# Side-chain swaps in a nanobody against an acyl carrier protein

Target, an acyl carrier protein from Aquimarina: MENLLDEIAEIIAPIAECDIADVTPDVNLPNTLGVDSLRGLEIMVMIERKFKVKLSEERLQEMTTPKRIANMITEQL

Starting nanobody (VHH): QVQLVESGGGLVQAGGSLRLSCAASGFTFTILLAHWYRQAPGKEREWVAAINMVVDSTHYADSVKGRFTISRDNAKNTVYLQMNSLKPEDTAVYYCNVLVEFDDGPISHYWGQGTQVTVSS

Predicted starting complex, target first:
């Protein structure tokens, strides 16, 4: 989980244009880091590519925190 | 560097169809995600459709679902937007945006110059 969260933060920080230290496990991506739906789709693409998982369009709305993203990845491993 | 050229816009009557193309060229790159946006005069730019090239999934704004189809031709490095059942409200300049990855380089966005679509009633 911690290693997975670190990998997720490395994906999110450049896309959200923020410090990696700000990408904490519970941070709200749209409300605190300003991740709109376009940036969310980019994060989803990079997650799918890196972890070789397929996320559904409907789950984009569930990607509100790094911890939720980690849970979505582990569901498919 | 990547260059994007949109084409296929024009004047069409309501109920008609158009197919837009976005041809990408440049050094070796991989397109990860492609978008179509549109902007009508005096309005904010609106997202229209996206294709996720990693898992080959498509996404649409509610205003165009069922009428527009995004697709791709990897051999030509081209993304398409098939627009059916066009309405005057679809009148806008349509822009292509791609998110690309270079071999050992950064991930970058690229925009085309846009193509005008005009739907007359």

The site spans the target's helical residues S37, L38, L41, E42, M44, V45, M46, E48, R49 and E57, along with loop residues D36, L55 and S56. Numbering is sequential along each chain and follows no antibody scheme. All structures and outcomes here are computed, and none has been checked by experiment.

Each step alters the best design so far and is compared with it. Swaps are always in the binder, and they carry forward only when the variant comes out ahead.

## Step 1: N52L/E101P

The starting binder has no reliable placement on the target, so neither N52 in CDR2 nor E101 in CDR3 has a known partner. What happens with leucine and proline in their places?

Prediction: The variant comes out behind. It also lacks a reliable placement, leaving no contacts to explain the result.

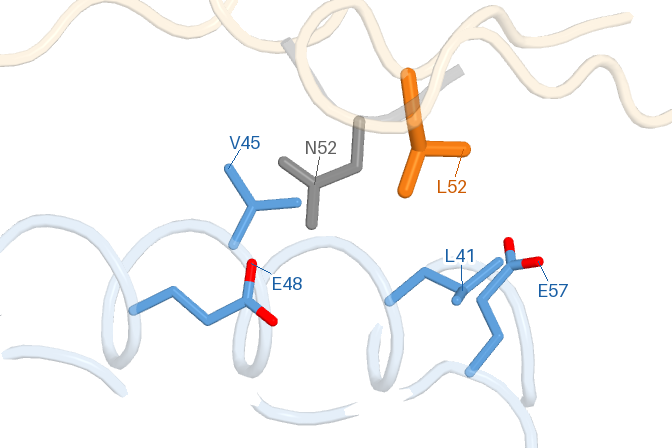
N52L near target L41, V45, E48 and E57, with the old side chain in gray, the new one in orange and target residues in blue. Each close-up shows one of several predicted models, with close polar atoms joined by dashes; the discussion ignores those that don't recur across predictions.

## Step 2: H35A

Binder H35 in CDR1 likewise has no established contacts. What does trimming it to alanine do?

Prediction: This swap comes out ahead and is kept. The binder now has a credible placement, with A35 just grazing target L38. Removing the ring may let the two surfaces approach more easily.

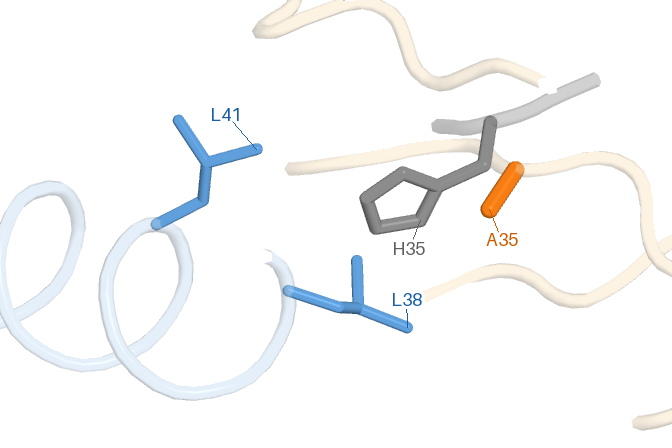
H35A with target L38 and L41.

## Step 3: L33I/V55Q

In CDR1, binder L33 rests against target L41 and E42. In CDR2, V55 only brushes target E48 and E57. How do isoleucine and glutamine compare?

Prediction: The pair comes out ahead, and both swaps stay. I33 keeps the old contacts and adds target V45. Q55 hydrogen-bonds to target E48 and the backbone of target L55, and lies against E57, although binder H59 loses target L41. Each new side chain seems suited to its surroundings, one mostly nonpolar and the other polar, but their contributions cannot be separated.

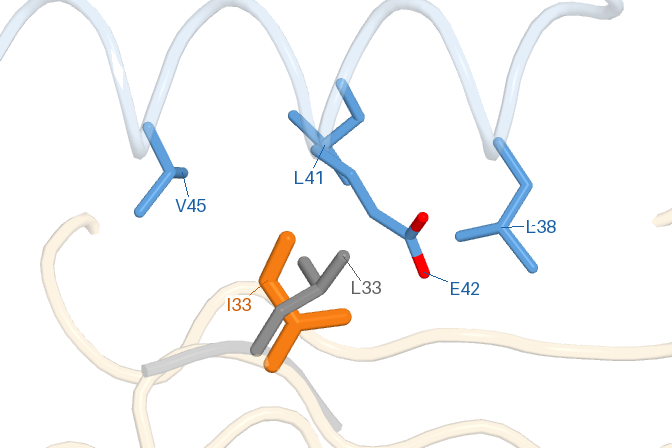
L33I with target L38, L41, E42 and V45.

## Step 4: L32P

Binder L32 in CDR1 leans on target V45 and R49. What is the effect of proline here?

Prediction: The designs come out about level, so L32 remains. P32 retains R49 and trades V45 for target M46. Elsewhere, binder A35 and H59 settle against target L38 and L41, and N97 hydrogen-bonds to target R39, while I107 loses target R49. These changes may roughly cancel.

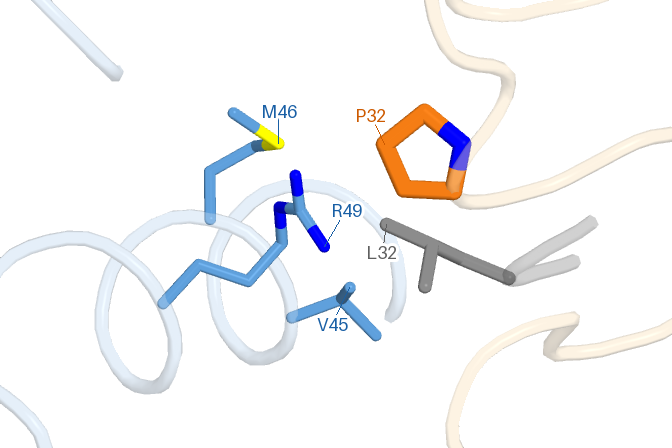
L32P with target V45, M46 and R49.

## Step 5: E101D

Binder E101 forms a salt bridge with target R49. How does an acid one carbon shorter fare?

Prediction: It is roughly a tie, and E101 stays. D101 still makes the salt bridge and also sits against R49, though binder I107 lets go of that arginine. The charge seems to matter more than the exact reach.

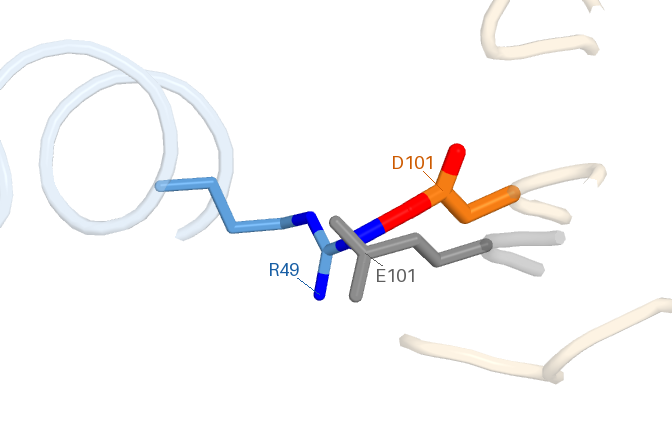
E101D with target R49.

## Step 6: I33M/L99F

Binder I33 contacts target L41, E42 and V45, and L99 in CDR3 lies against E42. What follows from methionine and phenylalanine?

Prediction: Together they come out behind. M33 has the same partners, F99 adds target M46, and binder W47 gains a hydrogen bond to target S37. However, binder L32 loses target V45, I107 loses R49, and Q55 loses its bond to the target L55 backbone. The longer or bulkier side chains may disturb their neighbors, though neither can be singled out.

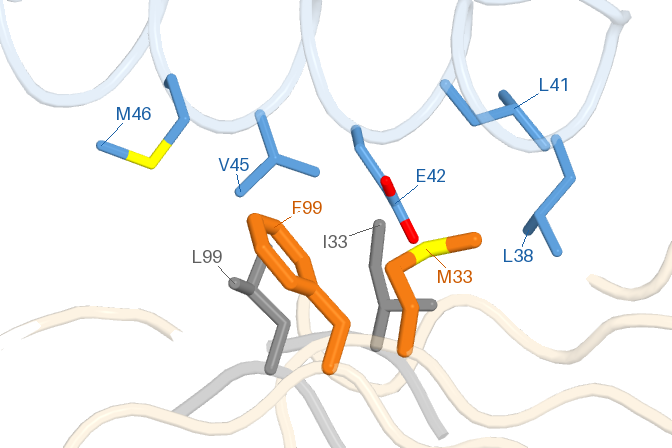
I33M/L99F with target L38, L41, E42, V45 and M46.

## Step 7: A35H/V54I

Binder A35 grazes target L38, while V54 in CDR2 has no consistent partner. What happens when histidine returns alongside an isoleucine at 54?

Prediction: The variant comes out behind. H35 meets L38 and hydrogen-bonds to target E42, and I54 skims target V45 and R49. Yet binder Y37, Q55 and I107 lose their packing against target L38, E57 and R49, respectively. Crowding by histidine would agree with step 2, although V54I may contribute.

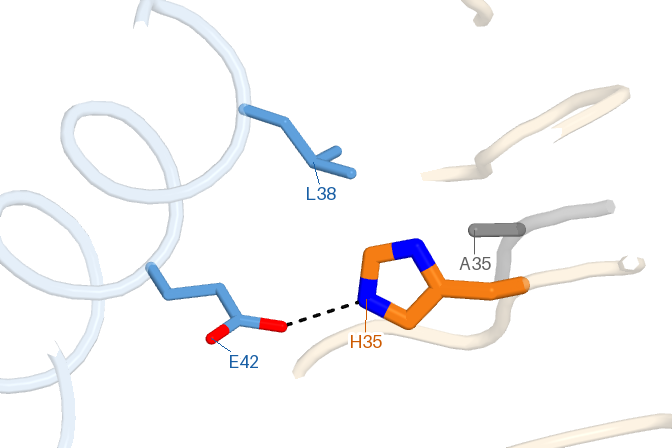
A35H with target L38 and E42.

## Step 8: N52Y/Q55N

Binder N52 hydrogen-bonds to target E57, and Q55 engages target E48, L55 and E57. How do an aromatic ring and a shorter amide compare?

Prediction: Neither design comes out clearly ahead, so the swaps are dropped. Y52 spreads across target L41, M44, V45 and E57. N55 hydrogen-bonds to E57 but misses E48 and L55, and binder H109 no longer packs against target E42. Broader nonpolar contact may offset the lost hydrogen bonds.

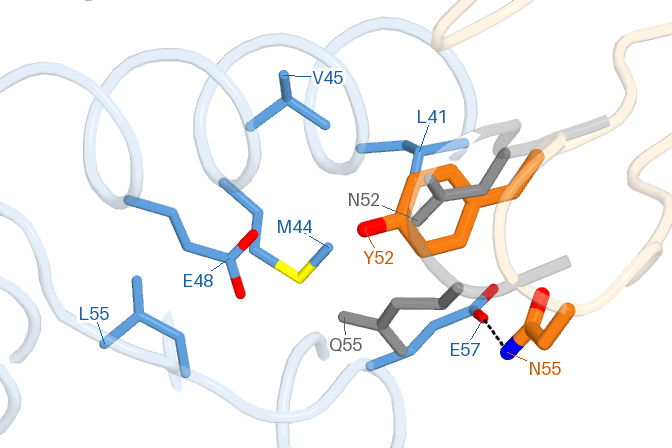
N52Y/Q55N with target L41, M44, V45, E48, L55 and E57.

## Step 9: I33H/H109N

Binder I33 covers target L41, E42 and V45. H109 in CDR3 rests against E42 and hydrogen-bonds to it. What do histidine at 33 and asparagine at 109 bring?

Prediction: This pair comes out far behind, with no dependable placement. A polar ring may suit the L41 and V45 patch poorly, and asparagine may fall short of E42. Either swap could be responsible.

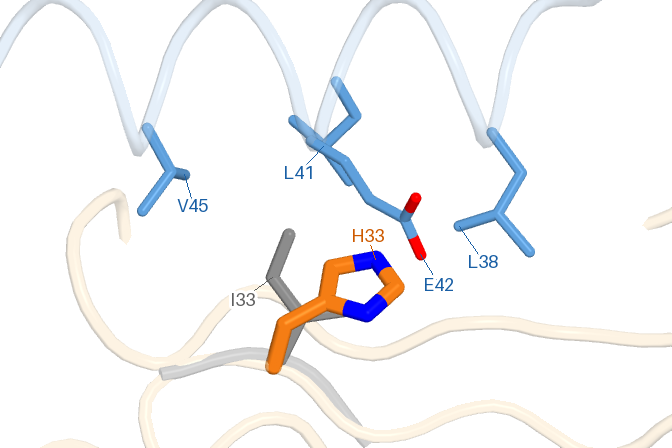
I33H, with the variant laid onto the earlier design's pose, beside target L38, L41, E42 and V45.

## Step 10: A50S

Binder A50 in CDR2 lightly touches target L38. What difference does one hydroxyl group make?

Prediction: Serine comes out far behind, and the binder loses its reliable placement. Burying a hydroxyl beside a leucine, with no hydrogen-bond partner, could be costly. Such a faint original contact does not by itself explain the size of the drop.

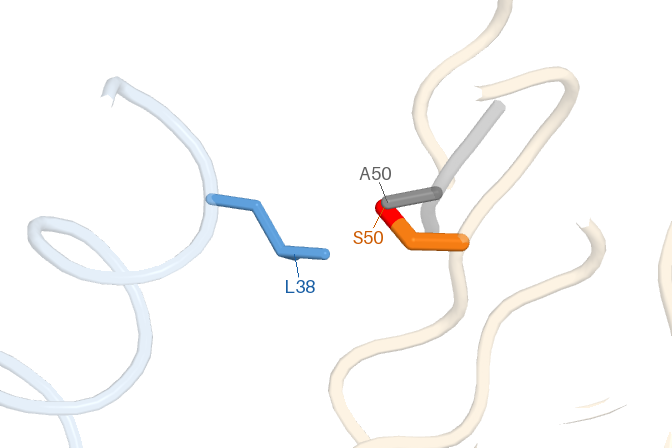
A50S with target L38.

## Step 11: E101K

Binder E101 pairs with the positive charge of target R49. What if lysine takes its place?

Prediction: The reversed charge comes out behind. K101 hardly reaches R49, and binder I107 loses it as well. New contacts, including a hydrogen bond from binder H109 to target R39, apparently fail to compensate. Together with E101D, this suggests that the position favors an acid.

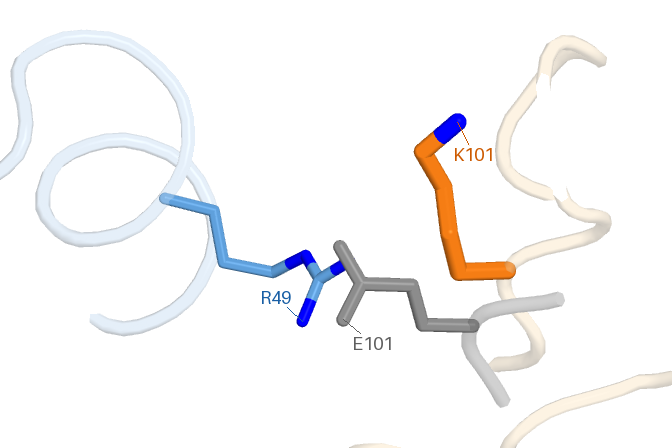
E101K with target R49.

## Step 12: L32K/L99G

Binder L32 lies on target V45 and R49, and L99 on target E42. How does the design respond to lysine and glycine?

Prediction: It comes out far behind and cannot be placed with confidence. Lysine could repel R49, while glycine removes a packing side chain and may loosen CDR3. The step does not distinguish these explanations.

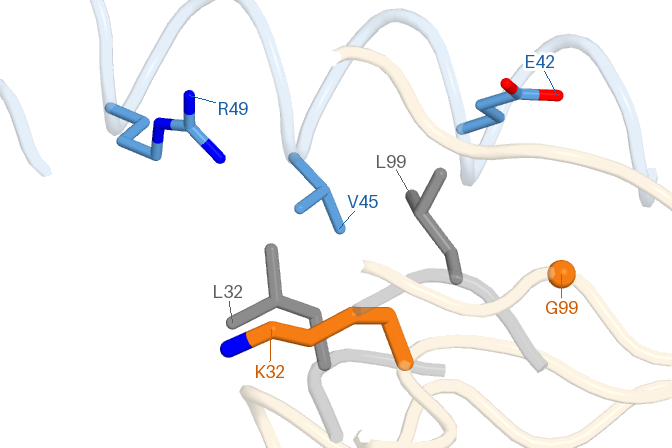
L32K/L99G with target E42, V45 and R49.

## Step 13: H109R

Binder H109 touches and hydrogen-bonds to target E42. What changes with arginine?

Prediction: Arginine comes out ahead and joins the best design so far. R109 forms a salt bridge with E42, and binder H59 regains target L41. The new positive charge also lies near target R39, but attraction to the glutamate appears to outweigh that repulsion.

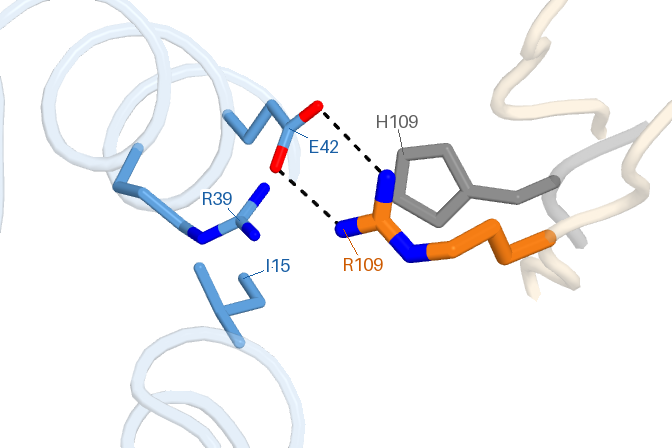
H109R with target I15, R39 and E42.

## Step 14: L32Q

Binder L32 contacts target V45 and R49. How does a neutral, polar glutamine do here?

Prediction: L32Q comes out behind. Q32 hydrogen-bonds to R49 and rests against it and target M46, but leaves V45, while binder I107 loses R49. Proline gives up the same contacts and stays level, so the likelier cost is a polar group in a spot that prefers hydrocarbon.

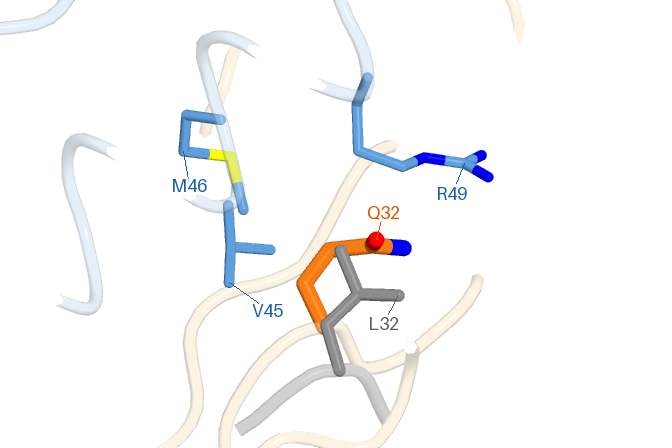
L32Q with target V45, M46 and R49.

## Step 15: A35T/S108R

Binder A35 makes only glancing contact with target L38, and S108 in CDR3 has no lasting target contact. What do threonine and arginine do?

Prediction: The combination comes out ahead, and both swaps carry forward. T35 sits against L38, and binder N52 gains target L41. R108 still has no regular partner. A snugger fit at 35 is plausible, but arginine could also act through loop shape or long-range attraction to this acidic target.

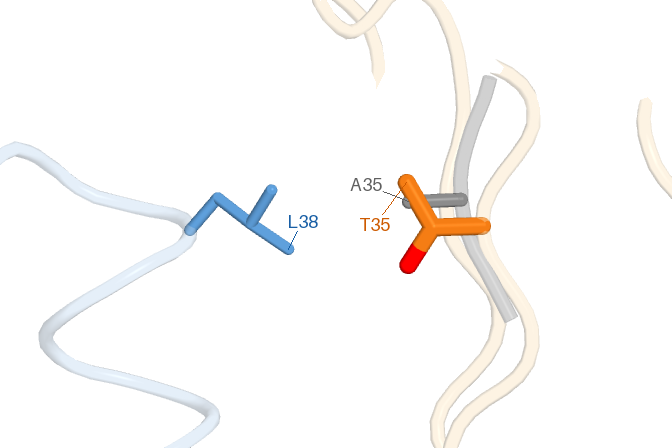
A35T with target L38.

## Step 16: L99G/R109N

Binder L99 rests on target E42, and R109 forms a salt bridge with it. What results from glycine and asparagine at these positions?

Prediction: The variant comes out far behind, without a trustworthy placement. Both ways of engaging E42 are removed at once, which probably matters. Each swap also appears in an earlier pair that fares as poorly, but neither is tested alone.

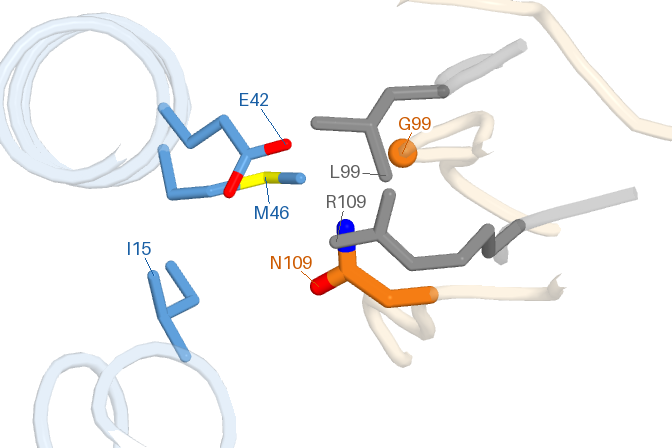
L99G/R109N with target I15, E42 and M46.

## Step 17: T35L/D104S

Binder T35 sits against target L38, whereas D104 in CDR3 makes no persistent target contact. How do leucine and serine fare?

Prediction: These swaps come out far behind. L35 still meets L38 and S104 still has no partner, so the contacts do not explain the drop. Leucine may be too bulky, as histidine seems to be, or D104 may support the loop's shape.

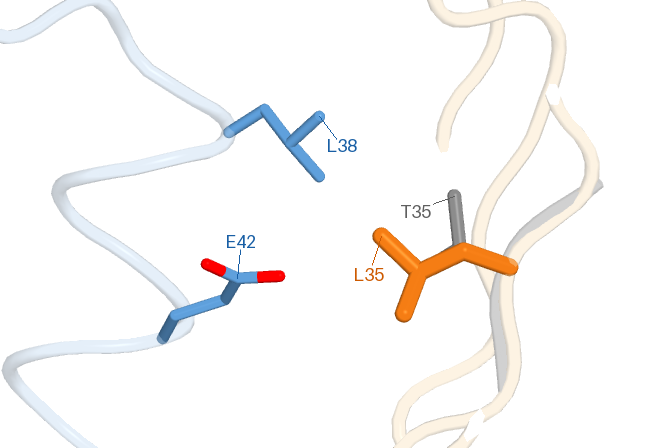
T35L with target L38 and E42.

## The resulting design

The best design overall comes from step 15 and differs from the start by L33I/H35T/V55Q/S108R/H109R. It comes out far ahead of the start in the prediction, and its modelled interface is moderately confident.

Final sequence: QVQLVESGGGLVQAGGSLRLSCAASGFTFTILIATWYRQAPGKEREWVAAINMVQDSTHYADSVKGRFTISRDNAKNTVYLQMNSLKPEDTAVYYCNVLVEFDDGPIRRYWGQGTQVTVSS

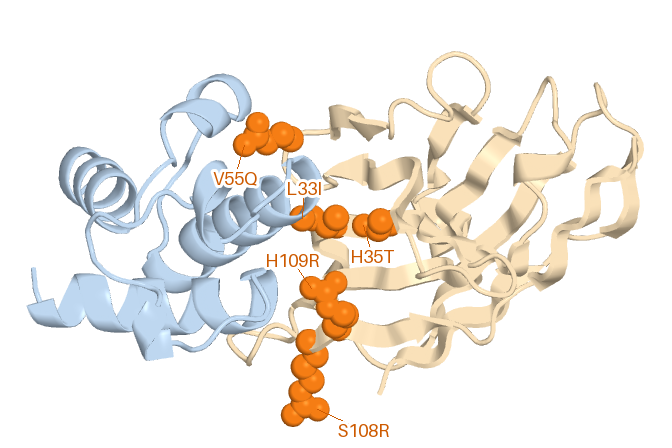
The whole final complex, with the target in pale blue, the binder in pale orange and side chains that differ from the start as orange spheres.

## What this target wants from a binder

The predictions favor a largely nonpolar center over target L38, L41 and V45. Binder I33 covers L41 and V45, and L32 lies on V45 and R49, where proline is also tolerated. Binder T35 and framework residues Y37 and W47 surround target L38, with W47 also hydrogen-bonding to target D36. Small side chains are favored nearby: threonine or alanine at binder position 35, and alanine at 50.

Around this center, the predictions favor complementary charges backed by hydrophobic packing. Target E42 takes a salt bridge from binder R109 and contact from L99. Target R49 pairs with an acid at binder position 101, either glutamate or aspartate, while binder I107 lies across target M46 and R49.

CDR2 supplies hydrogen bonds. Binder N52, S57 and H59 bond to target E57, with N52 and H59 also touching target L41. Binder Q55 reaches target E48 and the backbone at target L55 and E57.

Single swaps argue against glutamine at binder position 32, histidine at 35, serine at 50 and lysine at 101. Paired swaps suggest, less firmly, avoiding lysine at 32, methionine or histidine at 33, leucine at 35, glycine or phenylalanine at 99, and asparagine at 109. Added contacts alone do not ensure a gain, and the predictions favor those that suit the local chemistry and leave room for neighboring side chains.